A leucine at the start of a helix marks this site on a bacterial nucleotidyltransferase, offering a binder both a greasy side chain to pack around and a backbone to hydrogen-bond with. The starting design against it was a helical minibinder of 68 residues. Nothing here was made or assayed, so every structure and every effect on binding is a prediction.

Target: MSTVISLAAAIKRLSSHADDLRRQGIAHAAVFGSIVRGEARTDSDIDVLVDLDPDAELTLLDYVTLQSRLEEILCFPVDMVNRKTLKPFLRDNIIAEAVNAF

Starting binder: SELERMFEELYKALYYLSDEDAKKLLRIAKTYLKIKDSITKKEAEKMRKELKEIMESAKKAEEEAENQ

The two are predicted to dock like this:
Amino acid sequence: MSTVISLAAAIKRLSSHADDLRRQGIAHAAVFGSIVRGEARTDSDIDVLVDLDPDAELTLLDYVTLQSRLEEILCFPVDMVNRKTLKPFLRDNIIAEAVNAF
Amino acid sequence: SELERMFEELYKALYYLSDEDAKKLLRIAKTYLKIKDSITKKEAEKMRKELKEIMESAKKAEEEAENQ
């Protein structure tokens, strides 16, 4: 049995944790990708676009900890993507479809 | 530790990693966080080898970019 989280549920879970996530270095978070386009499969990761607080000076291990935290919040595997490192080719499409949680 | 230094070196070089290598780096780092308190010599050496391979691939890509 497999279930795909709804977009609305994903957004609500992220926004209800916004203050904690901001304290950990995530200034903004949005959902994009297959879940937004209605194309998600049971083996799909949830794509989360984040703006990271530049003053946080996050290490790689901090980044992975945040991604794991998002997976705990959403109860699904998460592919966390930093807006600043998006390649220009993909940026316009991702930004256009992204749905802000906070 | 040497693994943590390698993680940070690769994080600074993230721009030069392929999407596949970037995902592999994150997977290795996630595993490291899960087992670091009980990591064996064998597990640490395997991680060092994998990270070294990614570092070599990133160095080649950086050199090719500089020659263009």

That leucine, target L60, lay against the binder's first two helices, along with its neighbours T59, L61, Y63 and V64. Each mutant was built from the working design, the best one so far, and compared with it.

The first mutant was K30L. In the binder's second helix, K30 packed against target V64 and formed a salt bridge with E71. The result was a large predicted loss, with no reliable binding pose. Leucine keeps a hydrocarbon surface but has neither lysine's reach nor its charge, which probably mattered beside the target's glutamate.

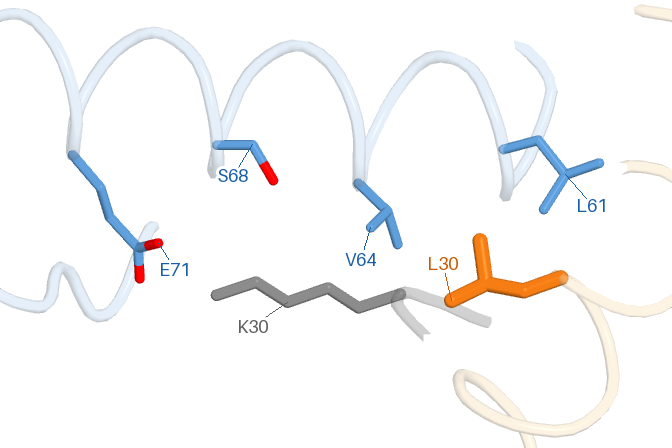
K30L, overlaid on the earlier pose near target L61, V64, S68 and E71, with the old side chain gray, the new one orange and target residues blue. Here and below, any dashes link polar atoms that lie close in one sampled model; the discussion ignores those that don't recur across predictions.

In E8N/Y11F/L14M/M47I, two of the replaced residues were at the interface. E8 touched target T59 and hydrogen-bonded to the L60 backbone, Y11 packed on T59 and L60, and L14 and M47 had no steady contact. The combination gave a predicted gain and became the working design. N8 kept the glutamate's contacts, F11 added target Y63, M14 grazed T85, and I47 stayed out of contact. A ring without a hydroxyl may have suited the nonpolar patch better, though this mutant could not apportion the credit.

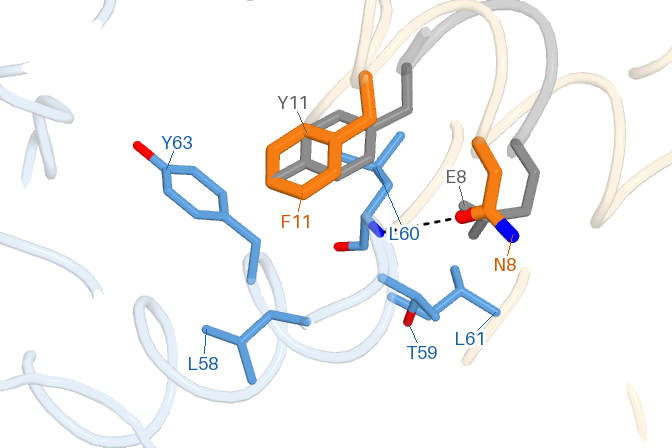
Y11F and E8N beside target L58, T59, L60, L61 and Y63.

K30R exchanged the lysine that met target V64 and E71 for another long, positive side chain. Predicted binding was essentially unchanged, so lysine stayed. Arginine preserved both interactions and reached target Q67, while binder Y15 picked up K87 and binder L26 picked up V64. Length and charge seemed sufficient here, and the extra contacts brought no clear benefit.

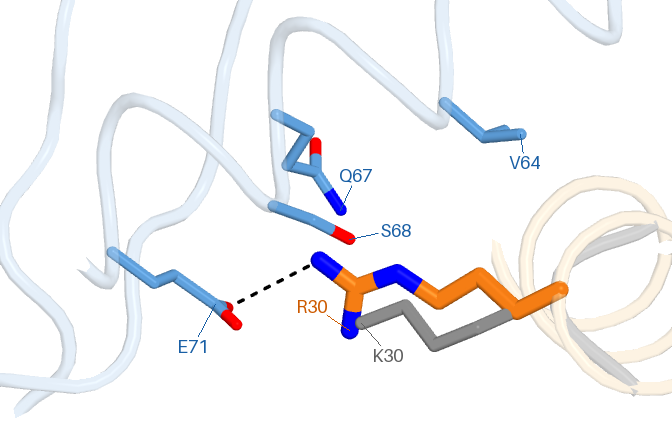
K30R with target V64, Q67, S68 and E71.

F11Y/Y15W altered two rings on the first helix: F11, which lay against target T59, L60 and Y63, and Y15, which rested on P88. A predicted loss followed. Y11 no longer touched Y63, and W15 packed on T85 and K87 in place of P88. Either the added hydroxyl or the bulkier ring could have been responsible.

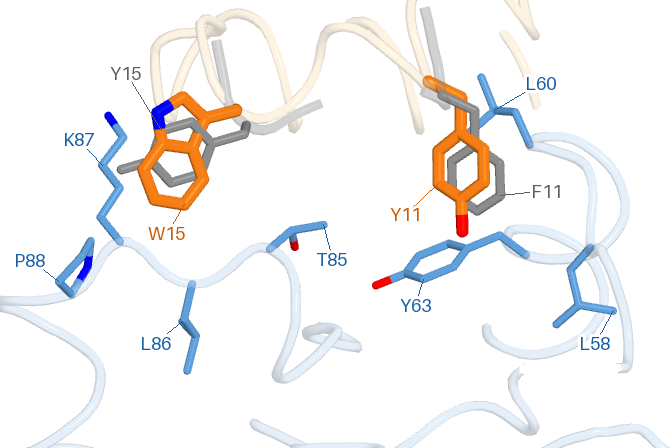
F11Y and Y15W among target L60, Y63, T85, K87 and P88.

Next came F7D/Y32F. Binder F7 covered target L60 and L61, and Y32 met L61 from the second helix. The predicted loss was large, and the binder found no dependable pose. Aspartate was the likelier cause, since it put a short, charged group against leucines, whereas Y32F removed only a hydroxyl. Neither was tested alone.

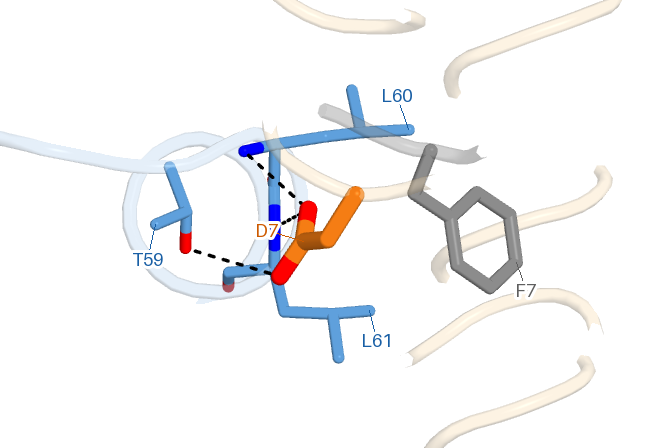
F7D beside target T59, L60 and L61.

N8R/M14L replaced the asparagine that touched target T59 and bonded to the L60 backbone, along with the methionine that brushed T85. This pair produced a large predicted loss and left the pose uncertain. Leucine had occupied position 14 in the starting design, so suspicion fell on arginine. An exposed backbone NH at the start of a helix needs a hydrogen-bond acceptor, which glutamate and asparagine can supply and arginine's side chain cannot.

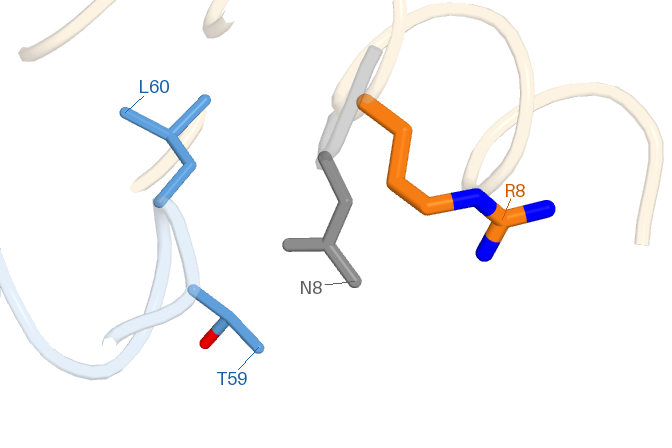
N8R next to target T59 and L60.

F7M/A65E changed the ring over target L60 and L61, plus an alanine in the binder's third helix that had no steady contact. It earned a predicted gain, and both substitutions were carried forward. M7 packed on the same leucines, E65 stayed clear of the target, and binder A29 gained contact with V64. Flexible methionine may have let the helices settle more closely, although a contribution from E65 could not be excluded.

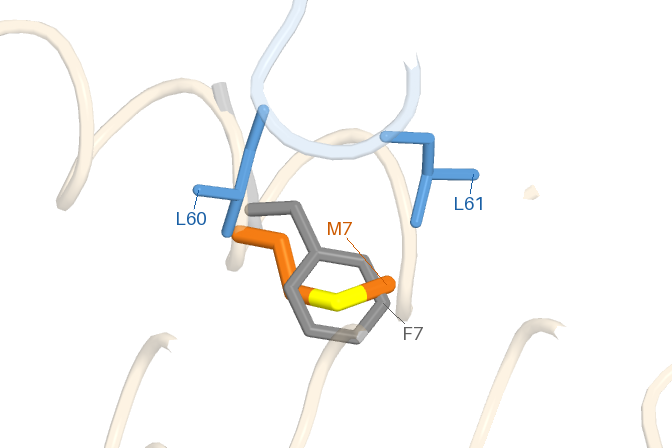
F7M against target L60 and L61.

D19Y/L26F/A29F/Y32G reworked the second helix. D19 had no steady partner, L26 packed on target Y63 and V64, A29 on L60 and V64, and Y32 on L61. Together the substitutions caused a large predicted loss. The binder shifted, bringing Y19 against target Y63, V64, Q67 and M80, and F26 against L60, L61 and V64. F29 and G32 made no steady contact, and binder E4 and M7 left the target's leucines. Added bulk on a close-fitting face probably forced the move, and glycine may also have weakened the helix.

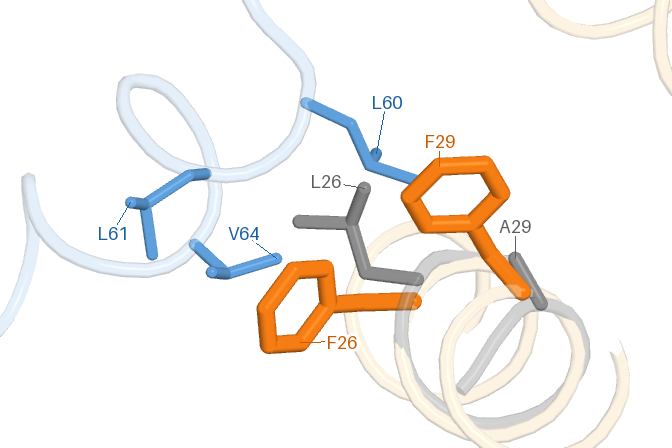
L26F and A29F near target L60, L61 and V64, with the old binder overlaid on the new pose.

In N8H/D19E, the asparagine bonded to the target's L60 backbone was replaced, and the noncontacting aspartate was lengthened. The outcome was a predicted loss. H8 made no steady contact, and E19 came close to the like charge of target D79. Binder K23 formed a salt bridge with D79, but this apparently did not make up for the missing hydrogen bond, the repulsion, or both.

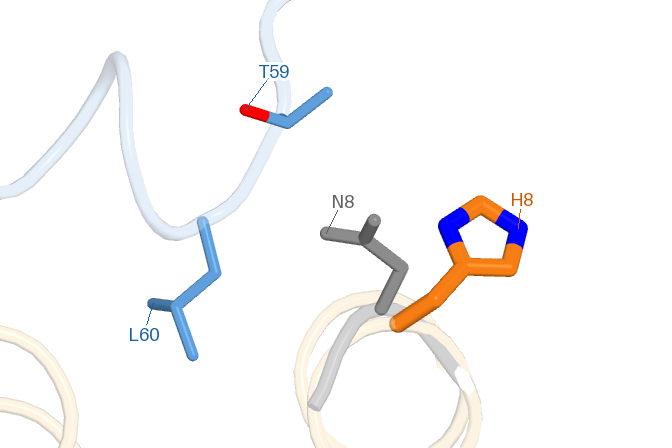
N8H beside target T59 and L60.

Y15D/L33S put small polar residues in place of Y15, which now packed on target T85, K87 and P88, and L33, which packed on L61 and V64. A large predicted loss resulted. D15 only skimmed T85, S33 scarcely reached its partners, and binder K30 lost V64. Both side chains were probably too small to cover the surfaces they inherited.

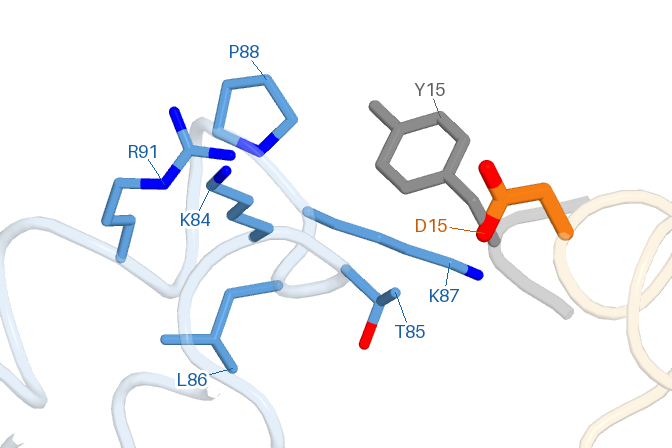
Y15D facing target T85, K87, P88 and neighbouring residues.

K42A trimmed a third-helix lysine that had no steady target contact. It made no appreciable difference to predicted binding and was not kept. Alanine did not touch the target either, consistent with a position that contributed little to the interface.

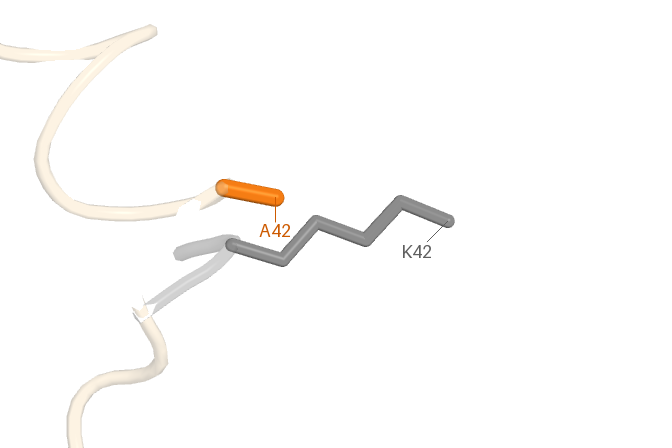
K42A, with no target residue close enough to draw.

I54L, also in the third helix, replaced another residue without a steady target partner. This one brought a predicted gain and joined the working design. L54 was likewise out of contact, so the interface offered no explanation. Leucine favors helices more than isoleucine does and may have steadied the binder's own fold.

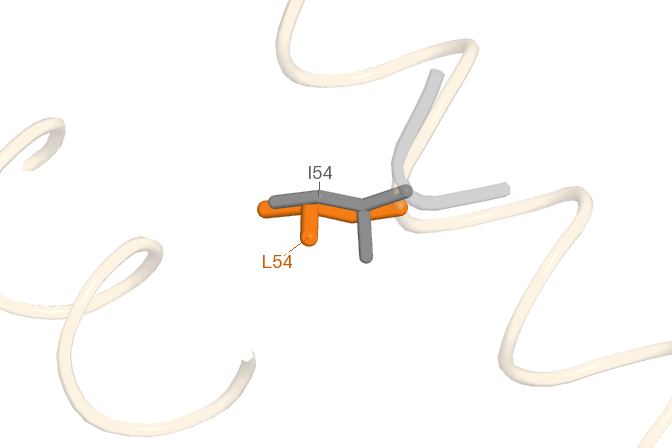
I54L, with no target residue within drawing range.

F11D/L26F changed both binder residues that packed on target Y63, of which F11 also touched T59 and L60, and L26 also touched V64. The mutant suffered a large predicted loss, and no convincing pose emerged. Aspartate placed a charge where a ring had covered nonpolar surface, while phenylalanine added bulk. Either could have disrupted the fit.

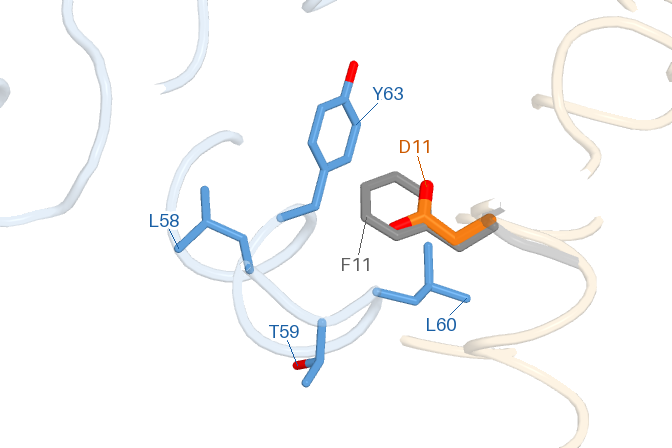
F11D, overlaid on the earlier pose near target L58, T59, L60 and Y63.

E4Q removed the charge from a first-helix glutamate that leaned on target L61. The prediction stayed about level, and E4 was retained. Glutamine packed on L61 too, suggesting that this contact depended on the body of the side chain more than on its charge.

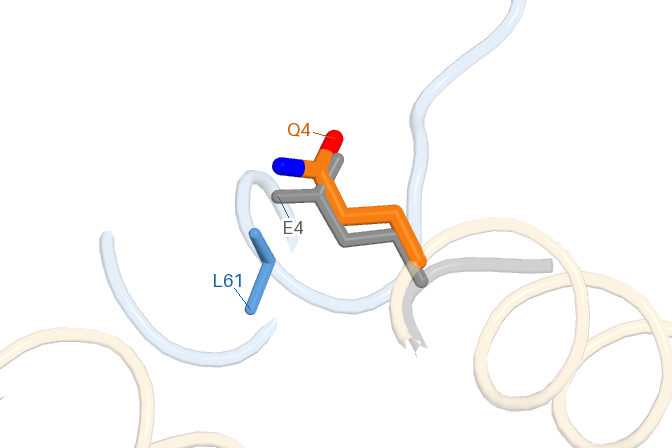
E4Q beside target L61.

Y15F/L17F involved the tyrosine that packed on target T85, K87 and P88 and made a backbone hydrogen bond with K87, and a binder loop leucine that just reached K87. The predicted loss was large. F15 kept only T85, while F17 took over a backbone bond with K87 and binder L33 gained contact with V64. Losing the ring's packing on K87 and P88 may have outweighed these additions, but the missing hydroxyl and the larger loop residue could not be separated as causes.

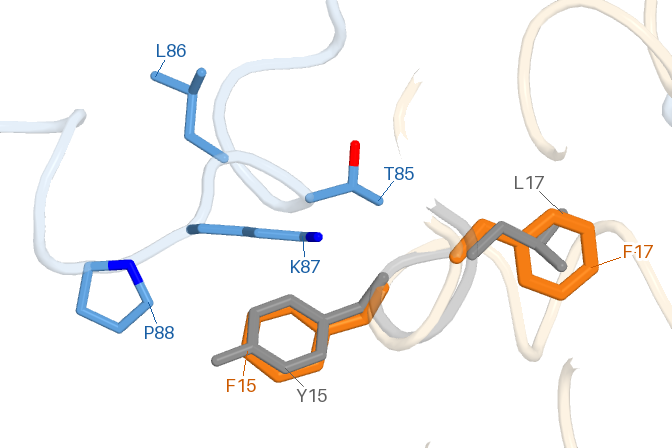
Y15F and L17F alongside target T85, L86, K87 and P88.

F11Y, on its own, added a hydroxyl to the ring lying against target T59, L60 and Y63. That was enough for a predicted loss. Tyrosine touched the same residues, so the contacts did not account for it. The hydroxyl may have been partly buried without a good partner, which would also fit the earlier gain that included Y11F.

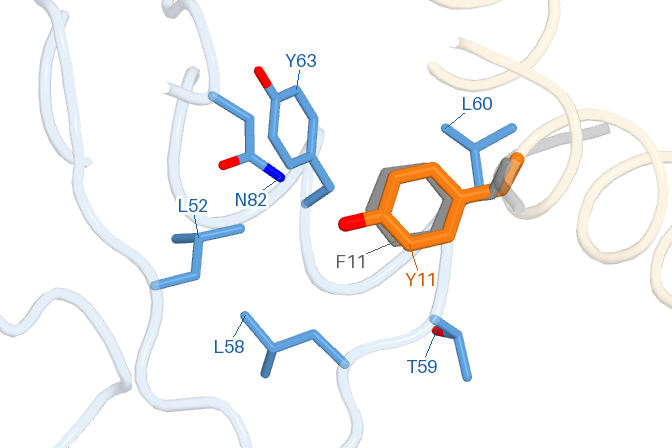
F11Y among target L52, L58, T59, L60, Y63 and N82.

F11W placed a larger ring system at the same spot on target T59, L60 and Y63. It led to a large predicted loss. Tryptophan kept that packing and added a hydrogen bond to the target's L58 backbone, but binder N8 lost both T59 and its bond to L60, and Y15 lost T85. The bigger ring probably pushed its neighbours on the first helix out of place.

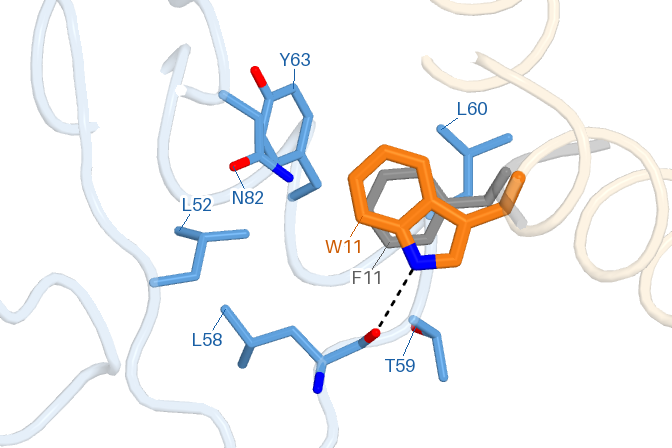
W11 of the F11W mutant among target L52, L58, T59, L60, Y63 and N82.

L26F, now tried alone, enlarged the leucine resting on target Y63 and V64. The single substitution carried a large predicted loss. F26 held both partners and added L60, yet binder Y15 came away from T85 and P88. The ring seemed to gain local contact at the expense of the wider fit, and it may have contributed to the losses in both earlier mutants that contained it.

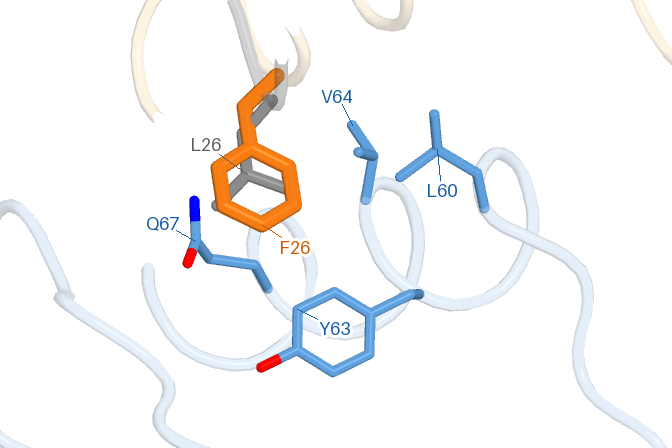
L26F with target L60, Y63, V64 and Q67.

The best design overall was the one completed by I54L, carrying F7M/E8N/Y11F/L14M/M47I/I54L/A65E. It showed a large predicted gain over the start, with a confidently modelled interface.

Final binder: SELERMMNELFKAMYYLSDEDAKKLLRIAKTYLKIKDSITKKEAEKIRKELKELMESAKKAEEEEENQ

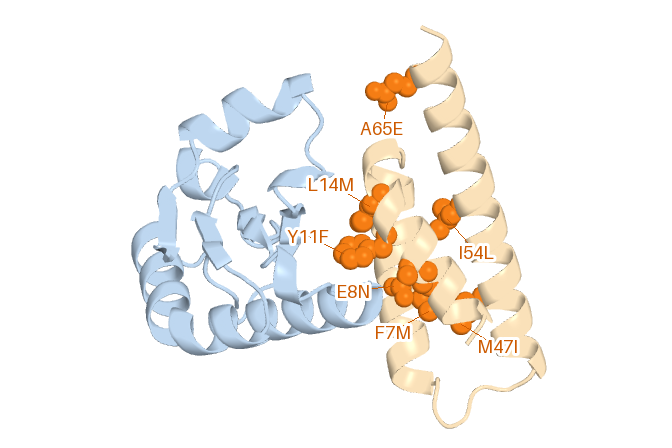
The final complex, with the target pale blue, the binder pale orange and side chains that differ from the start as orange spheres.

For this target, the predictions favor a close, mostly nonpolar fit around L60, L61, Y63 and V64. On the binder's first helix, that means a hydrophobic residue such as methionine at 7, a hydrogen-bond acceptor such as asparagine at 8 for the target's L60 backbone, and phenylalanine at 11. Tyrosine at 15 extends the interface to target T85, K87 and P88. On the second helix, L25, L26, A29, Y32 and L33 complete the packing. Position 30 suits a long, positive side chain, although the final model showed its packing on V64 without a steady salt bridge to E71. Binder positions 4 and 42 tolerated the changes tried, and leucine was preferred at 54 despite lying away from the target.

The predictions argue most directly against tyrosine or tryptophan at 11, phenylalanine at 26 and leucine at 30. Combined mutants also caution against aspartate at 7, 11 or 15, serine at 33, arginine or histidine at 8, and a negative charge close to target D79. A larger side chain is best avoided wherever its new contacts come at the cost of those already holding the two helices on the site.